# Designing a minibinder against an HTH LytTR-type domain

A single aspartate, flanked by two leucines along an exposed strand, marks this site on the HTH LytTR-type domain-containing protein from Eubacteriales. Beside that strand, helices form a hydrophobic surface with a charged rim.

Target sequence: MRVEVHIDPDCREPRVTITAPVLTDEIRDLAARLEGGGGLTGWRGETAVPLREEAILRCFAQDKGVKAQTAEGVYDLRERLYELEARLDRHTFVRISHSEIVNLRKVTALDLSLTGTIKMTLAEGVVCYVSRRYVKKIKEALEL

Starting binder sequence: DEIEIIIEIFSLFLRRTRNNHDANRRALLLLNQFLEKATRIRLEFRPDRIIIEIELRDGDEVTATVEQ

This is the structural model for those sequences.
Amino acid sequence: MRVEVHIDPDCREPRVTITAPVLTDEIRDLAARLEGGGGLTGWRGETAVPLREEAILRCFAQDKGVKAQTAEGVYDLRERLYELEARLDRHTFVRISHSEIVNLRKVTALDLSLTGTIKMTLAEGVVCYVSRRYVKKIKEALEL
Amino acid sequence: DEIEIIIEIFSLFLRRTRNNHDANRRALLLLNQFLEKATRIRLEFRPDRIIIEIELRDGDEVTATVEQ
């Protein structure tokens, strides 16, 4: 696949054009990712709410279920954390404990006590604590 | 050991602001300078800057700001 990037100072928003002789599954998947695919469905009772990945602060286990937290509130998810970890963008979402996945783009502060506490503060003041067993996963996600 | 891993994480978060290699280098040098005396290290990401706060064993505090 040949990629050309053209910079136009008068352009108001980025545009992607895919030109190919045949529509393959690989091209279809690429186009879907570029259009903002990869969202989740959040639930409040019987109401389904589409959640964009970039709006999610964290996914976490609570009350024998899994939830997604956004600036607009907390929603129930019907996936388990391990399914979300495999599904969500691995460069952006990282598992920080057995019960939490954090969106690294939403981290506003890192706090380290030399007695051992690792705290992440997210947008909206959401606080998460990193399990030491998961530090390697965070490092790998950041090295991308 | 654990502290070294955490400093690596701070380094990688600083790299996320990769448009200012000089500022990132200075932030890491500051962190390394105070490691033996520090009791708490905080890295705060703001839209236009990174704030680094280091609390020392004697209660003093060091604050630095890195523009992005």

The 68-residue binder lays its first helix across this surface and pairs its first strand with the target's, through backbone hydrogen bonds from positions 39, 41, 43 and 45. All edits are in the binder, and residues numbered above 90 belong to the target. Every structure and outcome here is a computed best guess, and none is measured.

## Step 1

Predicted binding after F to G at position 10, L to I at 35, I to L at 41 and R to F at 42 is greatly reduced. No reliable pose emerges, so the cause is uncertain. Glycine may destabilize the helix while removing F10's packing on L110 and L112, and F42 cannot keep the salt bridge to the target's D111. The starting binder remains the working design.

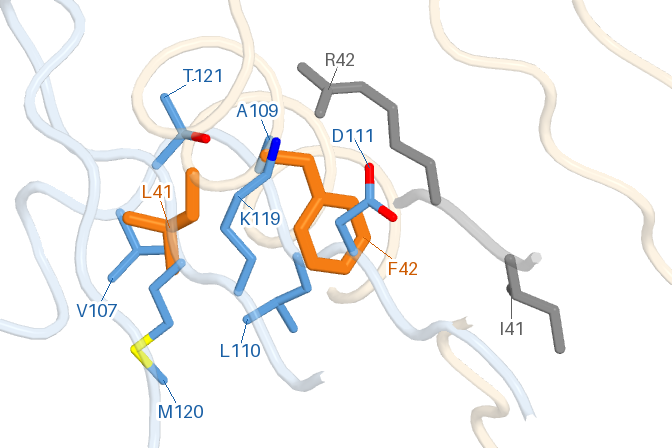
R to F at 42 and I to L at 41, overlaid on the earlier pose near L110 and D111, with old side chains gray, new ones orange and target residues blue. In every panel, a dashed line is a polar contact in that particular model; the discussion ignores those that don't recur across predictions.

## Step 2

Due to R to Q at position 15 and L to K at 43, the modelled interaction is severely undermined, and both edits are dropped. The binder cannot be placed with confidence. Since R15 has no stable target contact, the likelier cause is K43, which would bring a charge beside the hydrophobic L110.

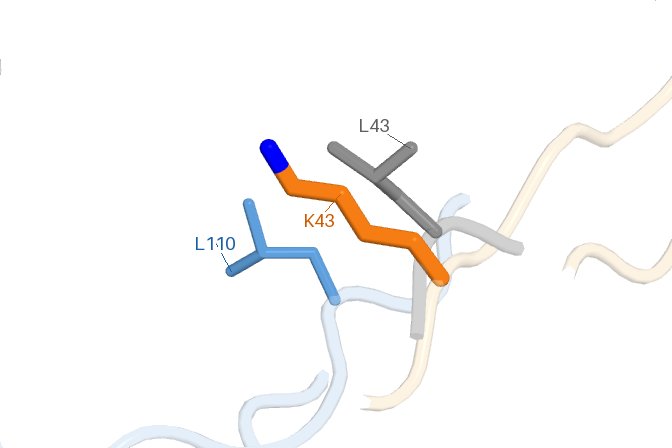
L to K at 43, overlaid on the earlier pose beside the target's L110.

## Step 3

The complex bearing F to M at position 10 and L to D at 12 is likely no tighter or looser, so the working design stays. Methionine preserves the packing on L110 and L112. D12 only grazes L142 and E143, where leucine rests against both and K139, suggesting that this rim contact has some slack.

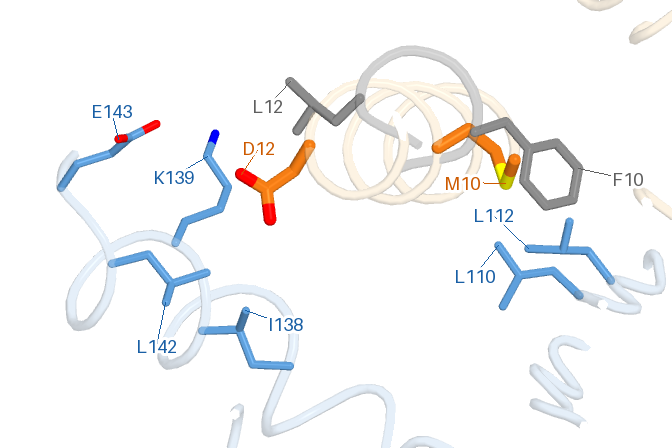
L to D at 12 and F to M at 10, with the target's L110, L112, L142 and E143.

## Step 4

Put simply, I to Q at position 5 and R to H at 16 are predicted to leave the binder sticking much as before. Q5 settles against V135, and H16 retains the packing on L142 while hydrogen bonding to its backbone. These added contacts bring no evident benefit, and neither edit is kept.

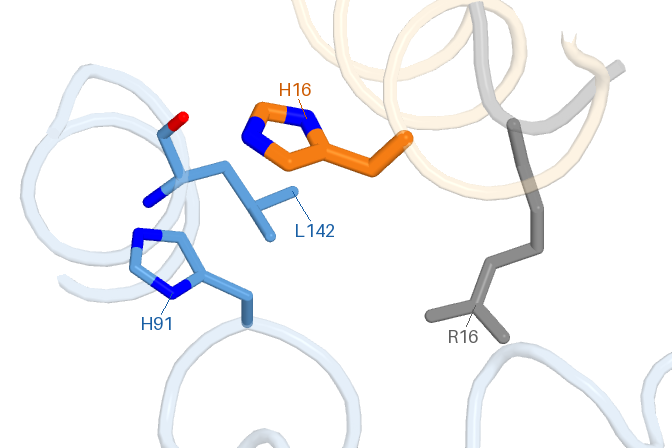
R to H at 16 near the target's H91 and L142, with the old binder overlaid on the new pose.

## Step 5

Computed binding after I to W at position 9 and F to Y at 13 is about unchanged, and the edits are set aside. Tryptophan trades V135 for L110, M120, I138 and K139, while tyrosine keeps phenylalanine's partners, L104, V107 and L110. The surface seems to accommodate larger rings without rewarding them.

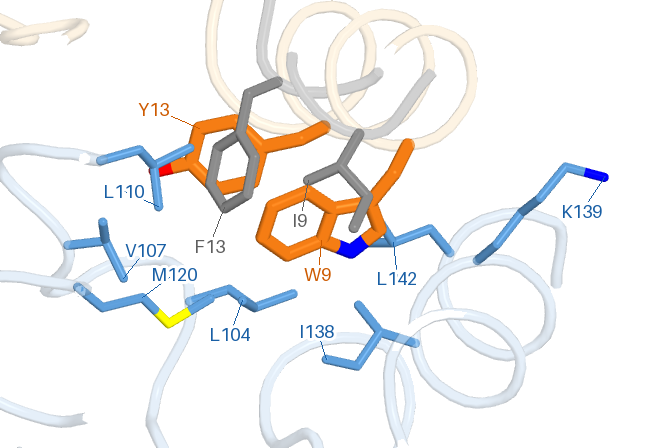
I to W at 9 and F to Y at 13, with the target's L104, L110, M120 and I138.

## Step 6

With E to W at position 44 and F to I at 45, the modelled interaction is essentially undisturbed. W44 still lies against A109, and I45 holds the backbone bond to T108. Packing on L110 by position 45 lapses, as do F10's contacts and R42's salt bridge, and the contacts do not explain why this costs so little. Neither edit is retained.

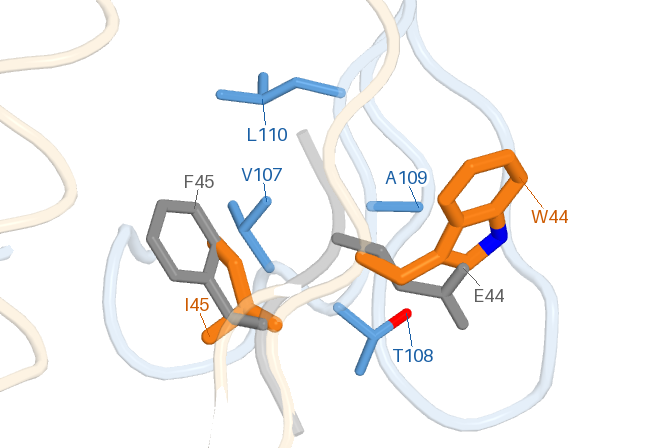
F to I at 45 and E to W at 44, along the target's V107 to L110.

## Step 7

The complex bearing E to V at position 2 and E to Y at 8 is expected to match the working design, which stays. Salt bridges to R132 and K139 disappear, as does I9's contact with V135. Y8 instead leans on K139 and hydrogen bonds to E143. That may compensate, or these salt bridges may contribute little.

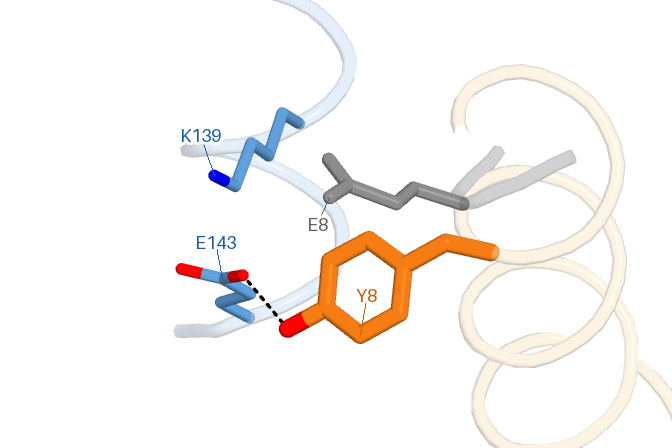
E to Y at 8, with the target's K139 and E143.

## Step 8

In short, R to Y at position 15 and E to K at 44 leave the predicted grip about the same, and are not kept. Neither side chain at 15 engages the target steadily. K44 merely brushes T108 and A109, so glutamate's packing on A109 appears dispensable.

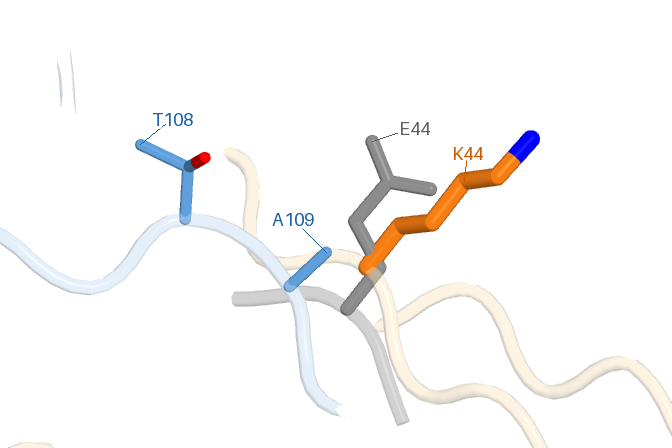
E to K at 44, beside the target's T108 and A109.

## Step 9

Predicted binding after E to A at position 8, F to S at 10, L to I at 12 and L to F at 35 is roughly unchanged. A8 touches K139 without a salt bridge, I12 shifts to L142 and L144, and F35 finds no steady partner. Serine gives up most of F10's packing, suggesting that the ring is unnecessary. The working design stands.

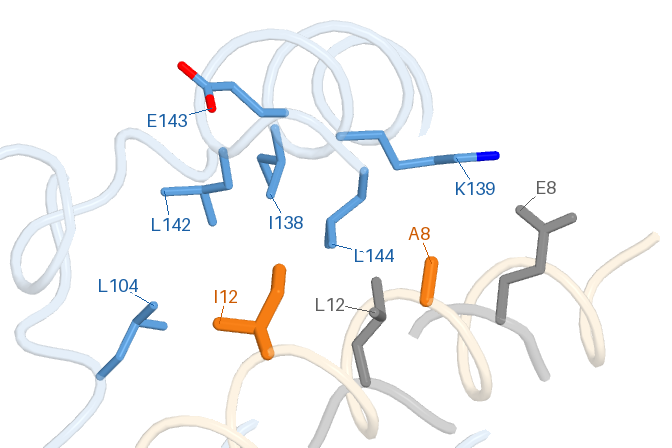
L to I at 12 and E to A at 8, with the target's K139, L142 and L144.

## Step 10

Following R to K at positions 15 and 42, the computed interaction is largely undisturbed, and both arginines stay. Position 15 still lacks a stable contact. K42 rests on D111 without the salt bridge, but also avoids the nearby positive charge of K119, so the two effects may cancel.

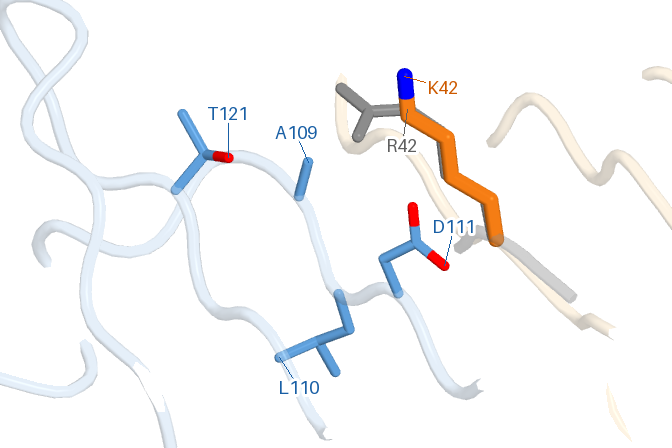
R to K at 42, with the target's A109, D111 and T121.

## Step 11

The complex bearing I to E at position 5 and T to I at 17 is predicted to be tighter than with the working design, and both edits are carried forward. Where threonine makes no lasting contact, I17 reaches L104, V107 and L110. E5 packs against V135, which I5 only skims. Nearby, the binder's F13 gains I138 and yields V107 to F45. Extending the helix's hydrophobic face is a plausible cause, although neither edit is tested alone.

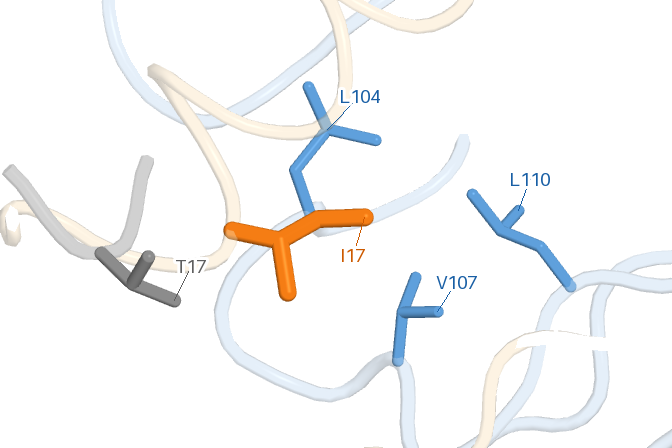
T to I at 17 near the target's L104, V107 and L110, with the old binder overlaid on the new pose.

## Step 12

Put simply, I to L at position 9 and F to L at 13 are expected to make the binder stick more tightly, and both join the working design. L9 adds V135 to this position's current partners, I138 and K139. L13 keeps L104, M120 and L142 while exchanging I138 for L110, and the binder's I6 gains I118. Together, the leucines may seat the helix more snugly against this aliphatic surface.

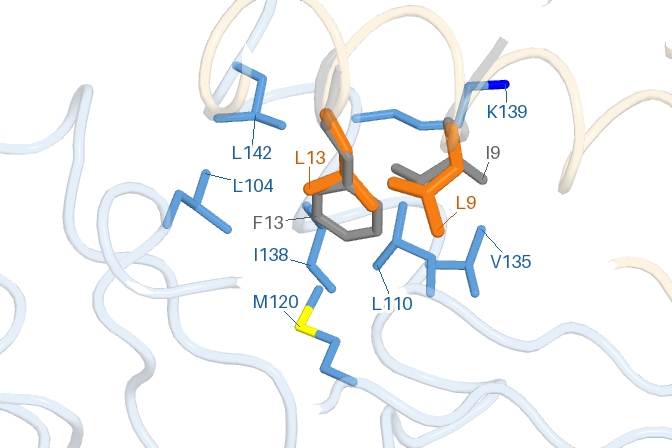
F to L at 13 and I to L at 9, with the target's L104, L110, M120, V135 and I138.

## Step 13

Modelled binding after E to M at position 8, R to I at 40, R to F at 42 and F to N at 45 is sharply reduced, and the edits are discarded. There is no dependable pose to inspect. The edits remove the charges paired with K139 and D111, along with the ring covering V107 through L110. Losses tolerated in smaller doses may be too much together.

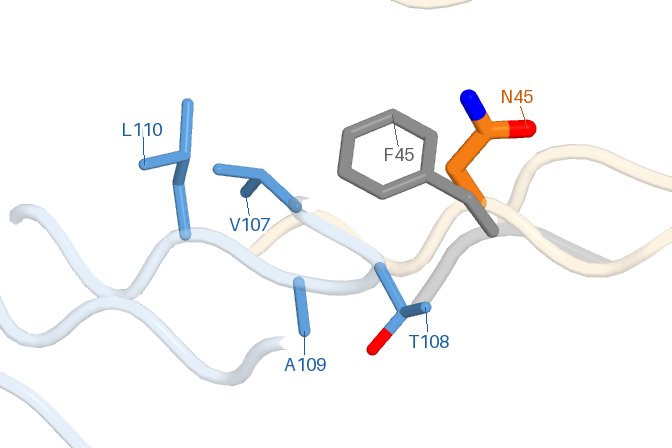
F to N at 45, along the target's V107 to L110.

## Step 14

Due to L to M at position 9, L to R at 12, L to A at 13 and L to F at 43, the predicted interaction is badly undermined, so none is kept. M9 and F43 preserve their predecessors' contacts. A13, however, hardly reaches the hydrophobic patch, R12 moves to L144, and E8 loses its salt bridge to K139. A cavity at 13 and a positive charge near K139 could both contribute.

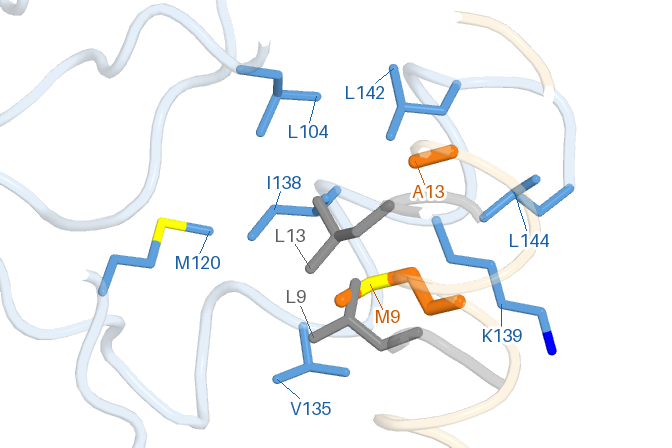
L to M at 9 and L to A at 13, with the target's L104, M120, I138 and L142.

## Step 15

The complex bearing R to Y at position 40 and I to V at 41 is likely no different in strength from the working design, which stays. Tyrosine replaces the D111 salt bridge with a hydrogen bond and packing on D111 and S113, apparently an even trade. Valine suits a strand and maintains the backbone bond to L112.

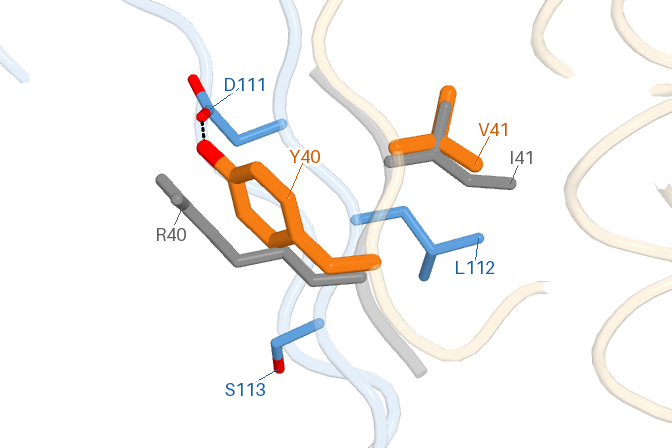
R to Y at 40 and I to V at 41, with the target's D111, L112 and S113.

## Step 16

In short, I to N at position 6 and T to L at 39 leave the binder holding about as well in the prediction, and are not adopted. N6 retains L112 but loses I118 and R132, while L39 keeps the backbone bond to L114. New contacts from the binder's E5 to K139 and R57 to L114 may offset the loss.

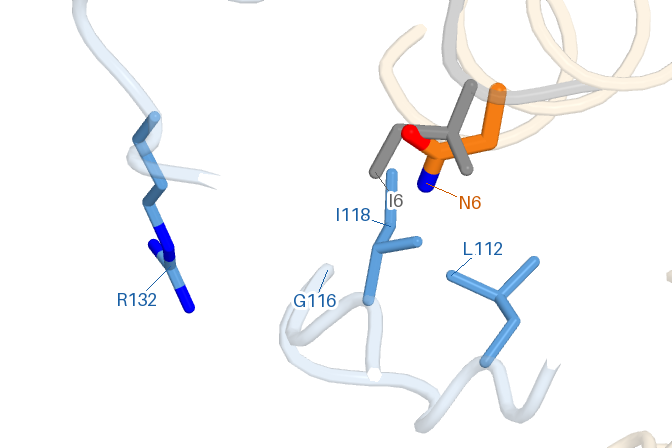
I to N at 6, with the target's L112, I118 and R132.

## Step 17

Predicted binding after F to L at position 10, R to M at 15, A to L at 38 and I to L at 52 is improved, and all four are carried forward. The contacts do not explain why. L10 only brushes the leucines that F10 lies against, L38 grazes L114 as alanine does, and M15 and L52 have no steady target partner. Elsewhere, R40 gains S113 and L13 loses L142. Better packing within the binder is one possibility.

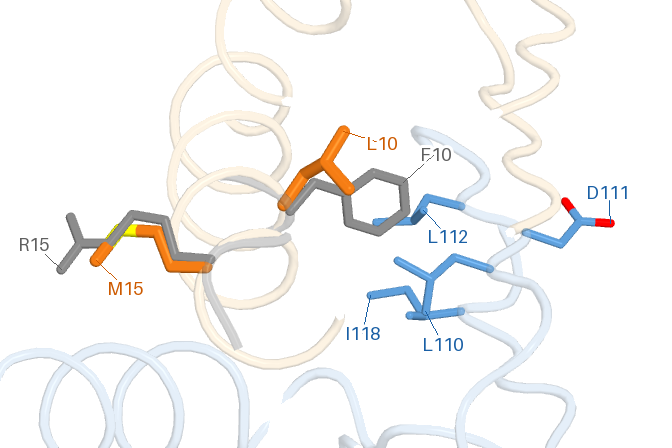
F to L at 10 and R to M at 15, with the target's L110, L112 and I118.

## Step 18

Due to I to Y at position 3 and L to N at 13, the computed interaction is strongly undermined, and both are rejected. Y3 keeps L114 and adds S113 and G116, with a hydrogen bond to the S113 backbone. N13 abandons L104, L110 and M120 for L142, and the binder's L9, L12 and R16 lose contacts too. A polar amide facing the hydrophobic patch is the likelier cause.

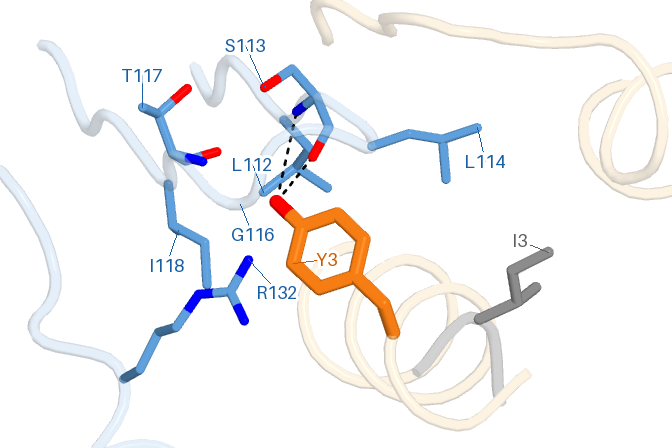
I to Y at 3, with the target's S113, L114 and G116.

## What the target wants

The best design combines steps 11, 12 and 17 and is predicted to bind far better than the start, with a confidently modelled interface.

Final binder sequence: DEIEEIIELLSLLLMRIRNNHDANRRALLLLNQFLEKLTRIRLEFRPDRIILEIELRDGDEVTATVEQ

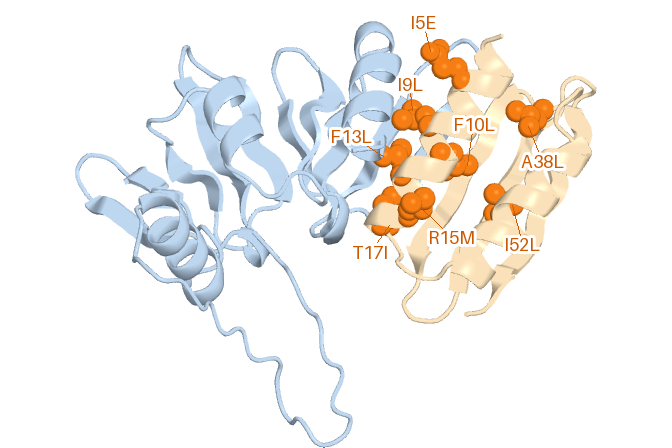
The whole final complex, with the target pale blue, the binder pale orange and side chains that differ from the start as orange spheres.

The predictions favor a helix with a continuous aliphatic face: L9 against the target's V135 and I138, L13 against L104, L110 and M120, and I17 against L104, V107 and L110. Larger rings at 9 and 13 fit without evident gain. Binder positions 2, 6, 8, 10 and 12 are more forgiving.

They also favor a strand whose positions 39, 41, 43 and 45 pair with the backbone of the target's L114, L112, L110 and T108. Hydrophobic side chains suit 41, 43 and 45, while 40 and 42 suit side chains able to offer D111 a positive charge or a hydrogen bond.

The choices to avoid are a small or polar aliphatic residue at 13, lysine at 43, glycine at 10, phenylalanine at 42, and stripping several strand contacts at once. Each of these substitutions appears only alongside other edits, so its individual cost remains an inference.